Designing a minibinder against a Bacillaceae PRD domain

A methionine sits on one of our target's helices, where side chains from two of the binder's helices converge on it. The target is a PRD domain-containing protein from Bacillaceae, and the binder is a helical miniprotein of 66 residues. Every structure here is a model, and every effect on binding comes from a calculation rather than a bench measurement.

Here is the target: MELQELENRLNILLEQEVIDEHAYAVTIDAYKEVINLLNIERLEQGEMLFTHLPMALTRIGNGEEVEGPDSGMMQEVKNSSNYPKAKSLLGFVERNWVKSLPQEEKDFLKLHFTNVLNINEGVK

And here is the starting binder: SPEELLEKIKEIMEKAENPFKKLFKKRIYEVMEEAFKKVMAKPSPEEKEKLKKLFELILEIFEAFA

Structure prediction before any mutation:
């Protein structure tokens, strides 16, 4: 997935009002942070992450609850060599969002960022 | 139709074998289900067409992330 592909998808989500403009902007900036961190131009299997992220941010901004991963999933994530980078990316999202993220979403993003980082580190 | 597309999205989510992939699909399906309920509370042809486009995008993503 390249930046233009992400923009085209986010435009559909924004038009359908499942995401707001702030969630759109934070998602674009998070994508740029990931590709810069990995030093790549095309992100493999990022479509789910960057579809989920703006929807989750919008739900949290609206005061909705979101389901997080179970403790077993989180244990595997913490053992990844990419977990520190995933935490850094979570910190980027937190600094750019209007509300504190609940622990369930923090855990979900750590899981998701770790998975995407693992996939793309091996492609290079 | 939006109803048929949502059912296909649900089926793909339910049939997912990978725990990580299933969790991701479940989170997105919840948003799709909420969007469906919102549109069907006050349906119009225009709103149904927008919903169809959204569900077609999600189906494409779910099939690619099988």
């Amino acid at each position: 997935m390249e930046l233009q592909e992400l923009e085209n998808r986010l435009n559909i989500l924004l038009e359908q009002e499942v995401i707001d403009e702030h969630a759109y902007a934070v998602t674009i900036d998070a994508y740029k942070e990931v590709i810069n961190l990995l030093n790549i131009e095309r992100l493999e299997q990022g479509e789910m992450l960057f579809t989920h992220l703006p929807m989750a941010l919008t739900r949290i901004g609206n005061g909705e609850e979101v389901e997080g991963p179970d403790s077993g999933m989180m244990q595997e994530v913490k053992n990844s060599s990419n977990y520190p980078k995933a935490k850094s990316l979570l910190g980027f999202v937190e600094r750019n969002w209007v509300k504190s993220l609940p622990q369930e979403e923090k855990d979900f993003l750590k899981l998701h960022f770790t998975n995407v980082l693992n996939i793309n580190e091996g492609v290079k | 139709s939006p109803e048929e597309l949502l059912e296909k999205i649900k089926e793909i989510m339910e049939k997912a074998e990978n725990p990580f992939k299933k969790l991701f699909k479940k989170r997105i399906y919840e948003v799709m289900e909420e969007a469906f309920k919102k549109v069907m509370a006050k349906p119009s042809p225009e709103e149904k067409e927008k919903l169809k486009k959204l569900f077609e995008l999600i189906l494409e993503i779910f099939e690619a992330f099988a």

That methionine is the target's Met48. The binder's helix 2 runs past it, from the target's Met73 and Phe108 across His52 to Met55 and Val18. Helix 3 lies along the target's Arg9, Ile12 and Gln16 and also reaches Met48. Each candidate makes one or more swaps in the running best, initially the starting binder, and is compared with it.

1. Arg27→Gln, in the binder's helix 2, is predicted to be damaging. The arginine hydrogen-bonds to the target's His52 and the backbone of Glu67, forms a salt bridge with Glu105, and packs against Val66 and Phe108. Glutamine, shorter and neutral, keeps only the hydrogen bond to His52. In this setting, that one bond apparently cannot replace the rest, so we keep the starting binder.

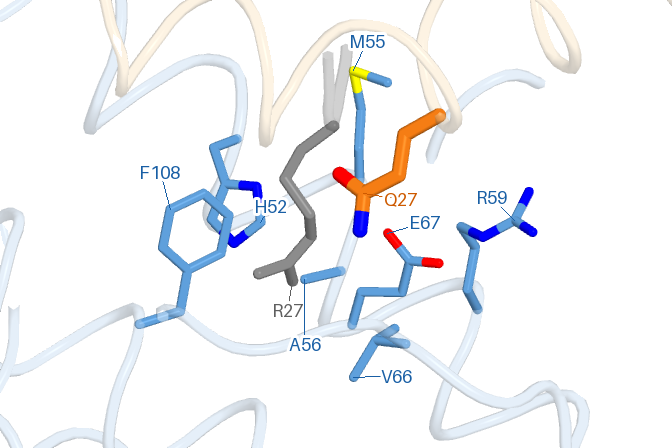
Arg27→Gln near the target's His52, Glu67 and Phe108, with the old side chain in gray, the new one in orange and target residues in blue. Dashes in these pictures mark polar contacts in a single prediction; a bond that most other predictions lack is treated as absent in the text.

2. Ala35→Arg, farther along helix 2, gives a better predicted binder. Alanine only grazes the target's Val18. Arginine packs against Val18 and Gln16, hydrogen-bonds to Gln16, including its backbone, and makes a salt bridge with Glu17. The likely benefit is reach, since a long side chain with a polar tip can engage groups that a methyl cannot. This becomes the running best.

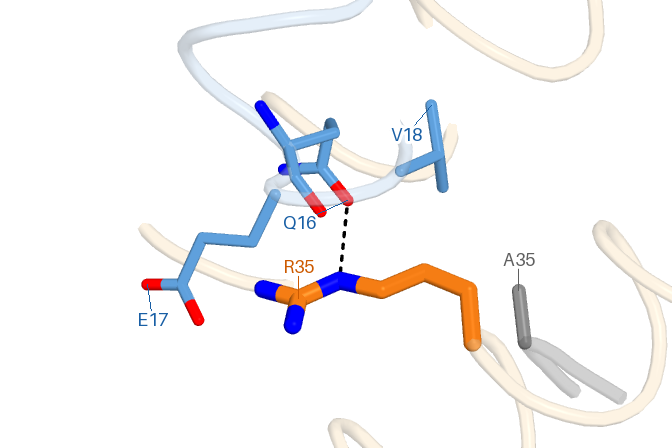
Ala35→Arg beside the target's Gln16, Glu17 and Val18.

3. Lys50→Tyr and Leu51→Glu, together in helix 3, are predicted to be severely damaging. The binder's Lys50 has a salt bridge with the target's Glu15, which tyrosine gives up for packing and a backbone hydrogen bond at Gln16. Position 51 hardly meets Gln16 with either side chain. Removing a positive charge and adding a negative one near an acidic stretch of the target may be the trouble, though we cannot separate the swaps. Neither is kept.

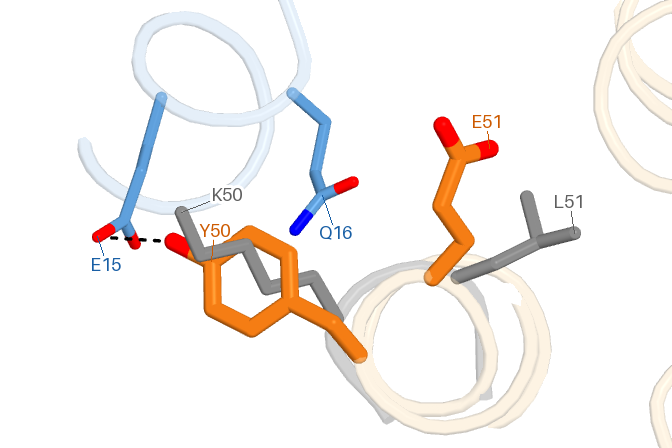
Lys50→Tyr and Leu51→Glu with the target's Glu15 and Gln16.

4. With Arg27→Pro we get a much poorer predicted binder. The arginine's links to the target's His52, Val66, Glu67, Glu105 and Phe108 vanish, and proline rests against Arg59 instead. Nearby, the binder's Phe24, Ile28 and Val31 lose their hold on the target's Phe108, His52 and Met55, respectively. Proline lacks the backbone NH used in helical hydrogen bonding, and in this sequence it may unsettle how helix 2 sits. Arg27 stays in the running best.

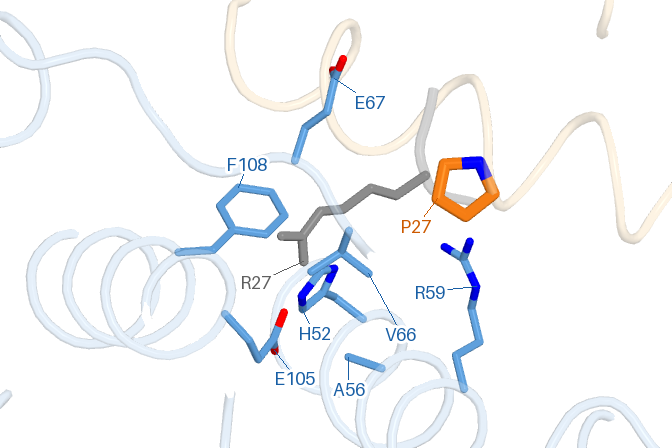
Arg27→Pro among the target's His52, Arg59, Glu105 and Phe108.

5. Phe24→Met, in helix 2, is predicted to be advantageous. Both side chains pack against the target's Met48, Phe108 and His112, so the contacts at this position do not explain the gain. One turn away, the binder's Phe20 picks up the target's Phe108, and perhaps the flexible methionine lets this particular neighbor settle in. We carry Met24 forward.

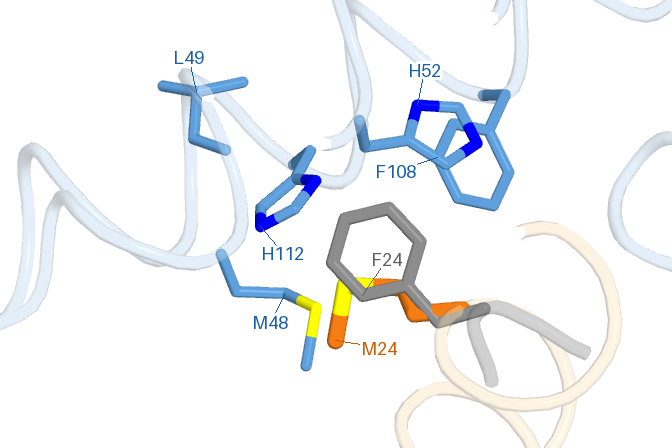
Phe24→Met with the target's Met48, Phe108 and His112.

6. The candidate combining Ile28→Met and Arg35→His in helix 2 with Ile58→Glu in helix 3 is a far poorer predicted binder. Methionine keeps the isoleucine's contacts with the target's Met48, His52 and Met55 and adds Thr51. Histidine retains Val18 but loses the arginine's bonds to Gln16 and Glu17. Glutamate puts a charge at the fringe of the target's Leu13, Thr51 and Met55, a largely nonpolar place. Either of the last two changes could be costly, but neither is isolated. All three are dropped.

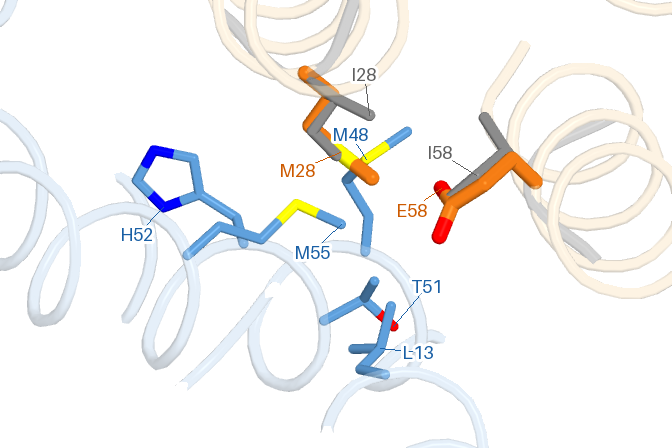
Ile28→Met and Ile58→Glu near the target's Leu13, Met48, Thr51, His52 and Met55.

7. Next come Leu23→Met in helix 2 and Leu51→Val and Leu54→Asp in helix 3, a set predicted to be heavily damaging. Position 23 stays on the target's Pro69 and Phe108 while trading Glu67 for Met73. Valine loses a faint contact with the target's Gln16. Aspartate keeps Gln16 but lets go of Ile12, and the binder's Arg35 loses its salt bridge to the target's Glu17. A short acid replacing a leucine against a hydrophobic surface is a plausible culprit, though unproven. The running best is unchanged.

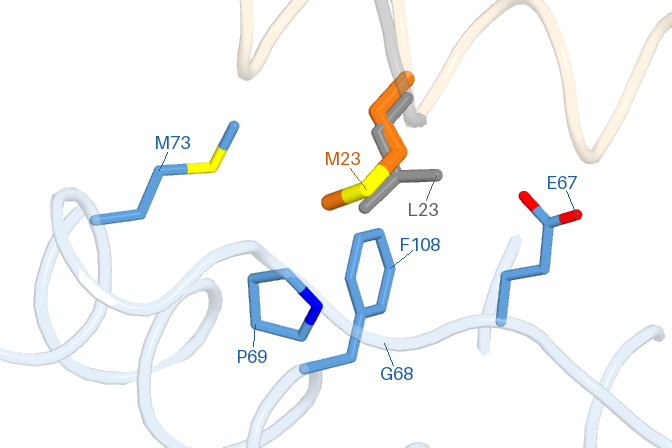
Leu23→Met beside the target's Glu67, Pro69, Met73 and Phe108.

8. Phe20→Arg, Leu23→Met and Lys25→Met, all in helix 2, yield a better predicted binder. Arginine keeps the phenylalanine's packing on the target's Met73 and Leu111, gives up Phe108 and His112, and adds a salt bridge to Glu76. Met23 again moves from the target's Glu67 to Met73, while position 25 only brushes Met48 before and after. Meanwhile, the binder's Arg27 loses touch with the target's His52. No single swap can claim the gain, but Met23 is evidently acceptable in this company. All three enter the running best.

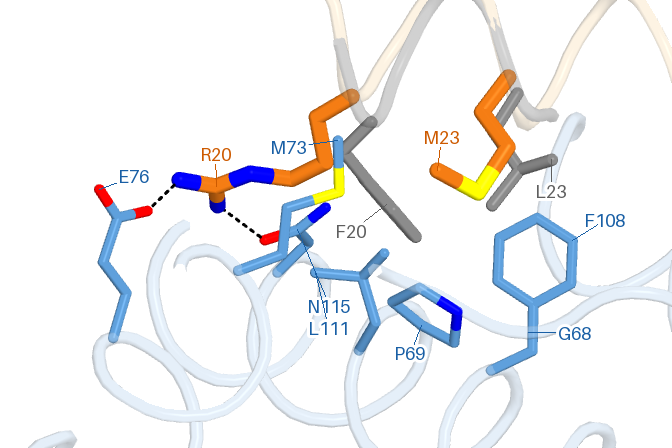
Phe20→Arg and Leu23→Met with the target's Pro69, Met73, Glu76, Phe108 and Leu111.

9. Arg27→Lys is predicted to be tolerated, with little change either way. Lysine preserves the hydrogen bond to the backbone of the target's Glu67 and the packing on Phe108. It loses Val66 and the Glu105 salt bridge, but it also avoids the arginine's close approach to the target's positively charged Arg59. These effects may roughly cancel, and the running best keeps its arginine.

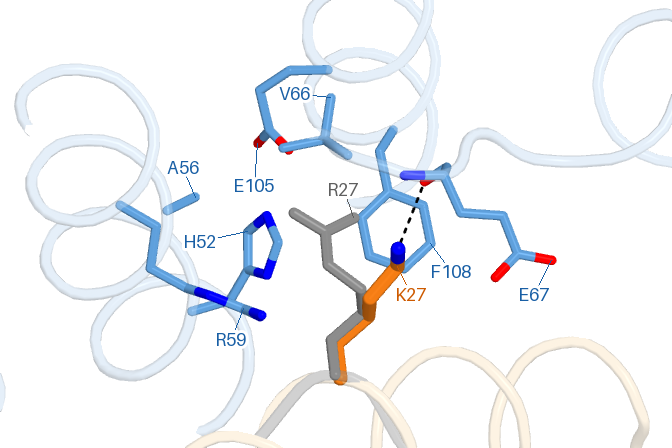
Arg27→Lys among the target's Arg59, Glu67, Glu105 and Phe108.

10. Pairing Arg27→Pro with Ala64→Lys, near the end of helix 3, is predicted to be advantageous. Proline gives up the arginine's polar bonds and escapes its repulsion with the target's Arg59. This time the ring packs on the target's His52 and Phe108, and the binder's Ile28 regains His52. Lys64 brings a positive charge near the target's Arg9, where alanine had no steady contact, which hardly explains a gain. Since candidate 4, positions 20, 23, 24 and 25 have all changed, and these neighbors may let proline sit differently, although we cannot exclude a contribution from Lys64. Both swaps are carried forward.

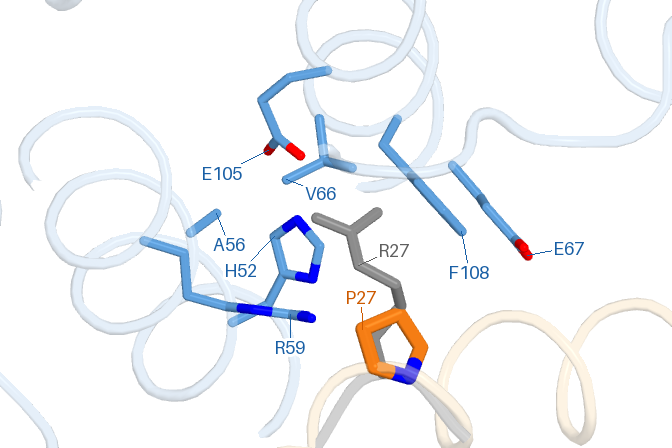
Arg27→Pro with the target's His52, Arg59, Val66 and Phe108.

11. Met24→Trp in helix 2, with Leu54→Tyr and Leu57→Trp in helix 3, makes a much poorer predicted binder. Trp24 adds the target's Met48 and Asn115 to Leu111 and His112. Tyr54 and Trp57 both leave the target's Ile12 for Leu13, reaching Met55 and Thr51, respectively. The rings touch more of the target, yet their bulk may disturb the fit of the helices, and the binder's Met32 does come off the target's Met55. We cannot single out one ring, and we keep none.

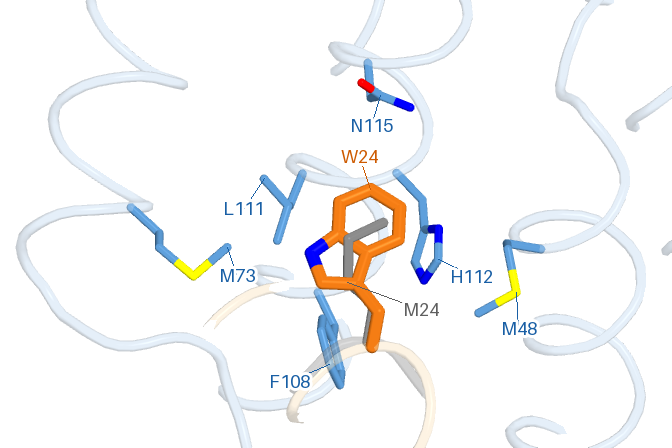
Met24→Trp near the target's Met48, Leu111, His112 and Asn115.

12. Arg35→Gln leaves predicted binding about where it was. Glutamine loses the salt bridge to the target's Glu17 but still packs on Gln16 and Val18 and hydrogen-bonds to the Gln16 backbone. Elsewhere, the binder's Glu34 gains a salt bridge with the target's Arg59. This suggests that reach and the backbone bond matter more at position 35 than charge does. Arg35 remains.

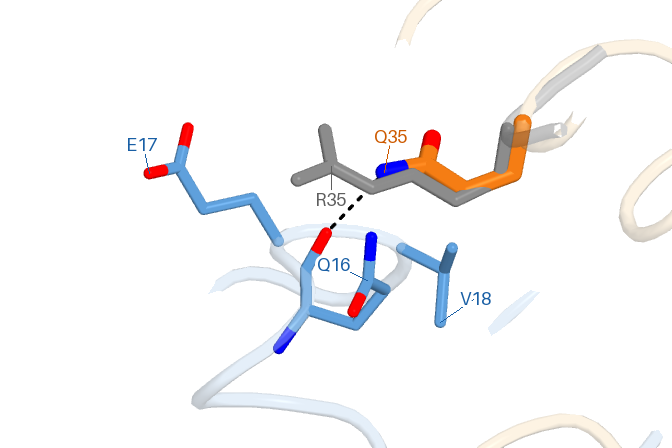
Arg35→Gln beside the target's Gln16, Glu17 and Val18.

13. Met24→Phe, restoring the original residue, is predicted to be tolerated. The ring keeps the target's Leu111 and His112 and adds Phe108, while the binder's Arg20 slips off Leu111 and its Pro27 off His52. Methionine's earlier advantage therefore seems to depend on its surroundings, which then included the binder's Phe20. With no clear gain, we stay with Met24.

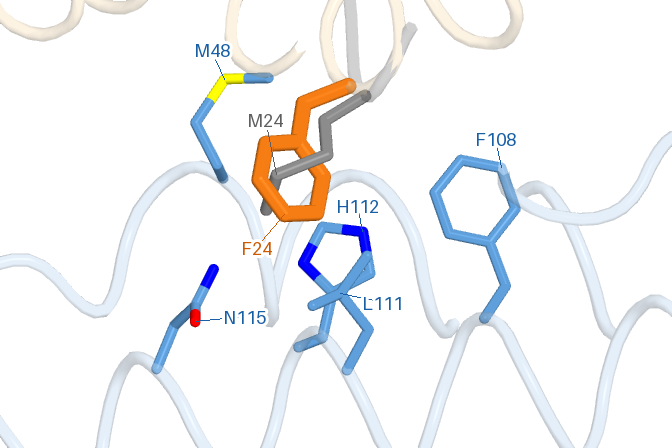
Met24→Phe with the target's Phe108, Leu111 and His112.

14. For Ile28→Tyr in helix 2, with Leu51→Phe and Leu57→Lys in helix 3, the prediction is severe damage. In the running best, Ile28 nestles among the target's Met48, Thr51, His52 and Met55, Leu51 skims Gln16, and Leu57 lies on Arg9 and Ile12. The candidate cannot be placed reliably on the target, so we have no new contacts to read. Crowding by tyrosine, or repulsion between lysine and the target's Arg9, are only guesses. The swaps are discarded.

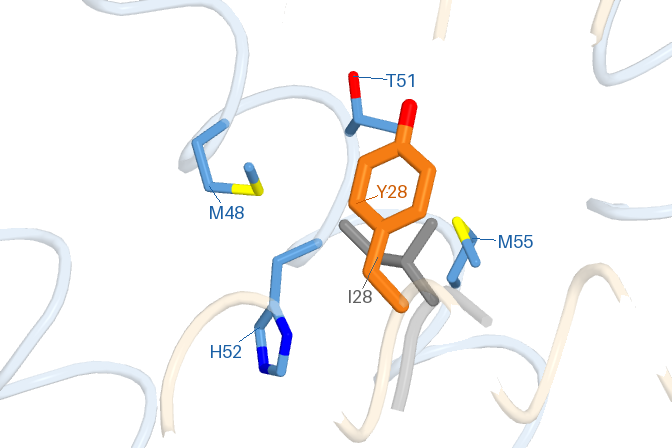
Ile28→Tyr with the target's Met48, Thr51, His52 and Met55.

15. The candidate with Arg20→Asn is neither a better nor a poorer predicted binder to any clear degree. Asparagine still touches the target's Met73 but loses Leu111 and the salt bridge to Glu76. That bridge thus looks dispensable, which cautions us against crediting it for candidate 8. We retain Arg20.

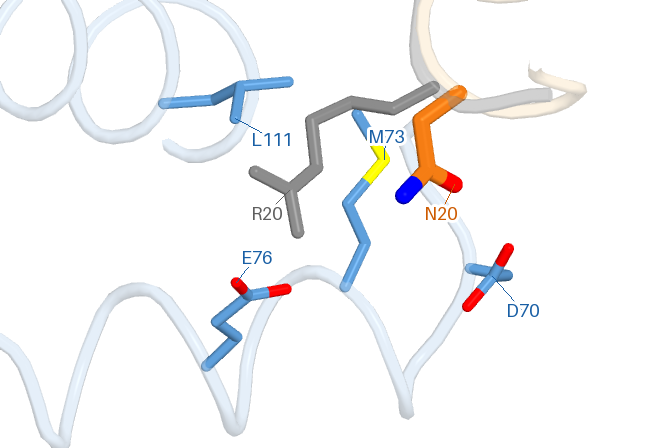
Arg20→Asn near the target's Met73, Glu76 and Leu111.

16. Ile28→His is predicted to be tolerated. Histidine packs on the same target residues, Met48, Thr51, His52 and Met55, and adds a hydrogen bond to Thr51. Any benefit may be offset elsewhere, as the binder's Glu30 loses its salt bridge to the target's Arg59 and its Met32 leaves Met55. Ile28 stays.

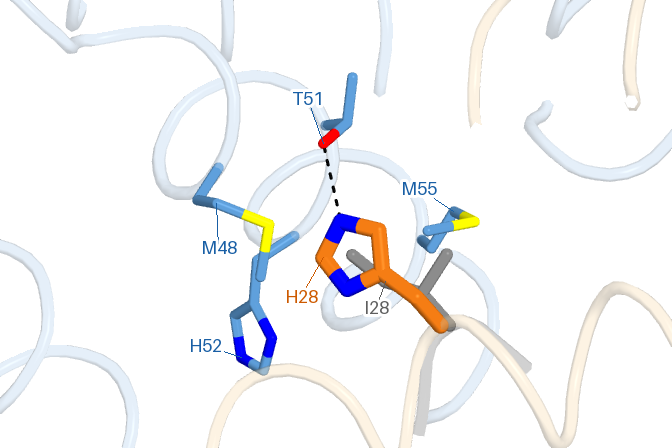
Ile28→His among the target's Met48, Thr51, His52 and Met55.

17. Lys26→Thr, in helix 2, comes out essentially neutral in the prediction. Lysine forms a salt bridge with a loop residue of the target, Glu67, while threonine makes no lasting contact. Ion pairs open to water often contribute little, and that may be the case here. The running best keeps Lys26.

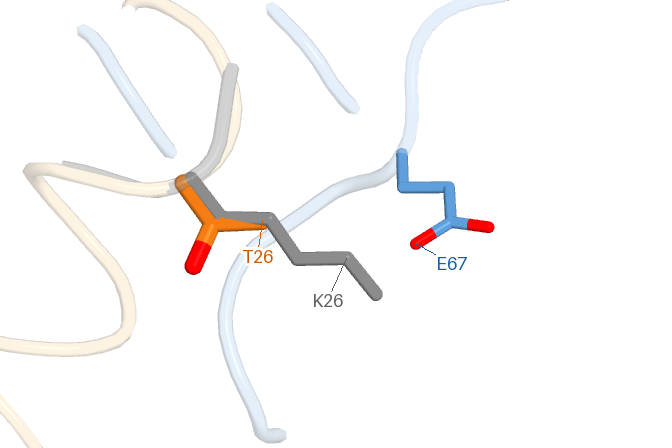
Lys26→Thr beside the target's Glu67.

The best design overall is candidate 10, a far better predicted binder than the start, with a confidently modelled interface. It carries Phe20→Arg, Leu23→Met, Phe24→Met, Lys25→Met, Arg27→Pro, Ala35→Arg and Ala64→Lys.

Its sequence is: SPEELLEKIKEIMEKAENPRKKMMMKPIYEVMEERFKKVMAKPSPEEKEKLKKLFELILEIFEKFA

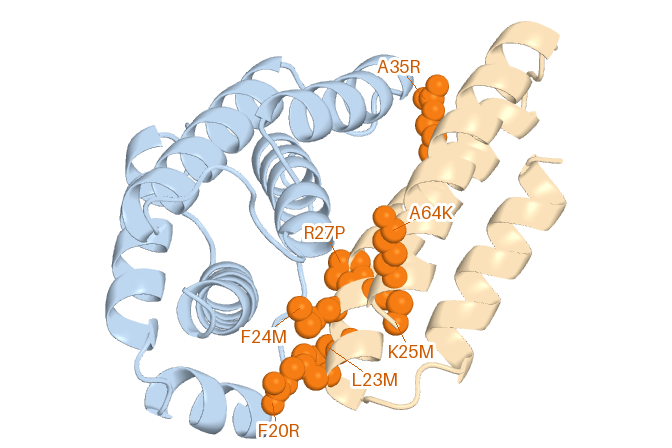
The final complex, with the target in pale blue, the binder in pale orange and side chains that differ from the start as orange spheres.

So what does this target want? The predictions favor a largely nonpolar face of medium-sized side chains. The binder's position 28, isoleucine or histidine, covers the target's Met48, Thr51, His52 and Met55. Methionine at 23 and methionine or phenylalanine at 24 cover the target's patch around Met73, Phe108 and His112, and leucines at 54 and 57 cover its Ile12. The binder's Val31, Met32, Ile61, Phe62 and Phe65 complete the packing around the target's Met55 and Met48, although none is varied here.

At the rim, the predictions favor a long hydrogen-bond donor at binder position 35, arginine or glutamine, reaching the backbone of the target's Gln16. The salt bridges from binder positions 20, 26 and 35 each appear optional. Position 27 depends on context: arginine is preferred early on, lysine later matches it, and proline is favored only alongside the remodelled helix 2 and Lys64.

The predictions weigh against acids at binder positions 51, 54 and 58, and against loading the interface with several large aromatic rings at once. Those warnings come from combined swaps, so they apply more firmly to the combinations than to any one residue.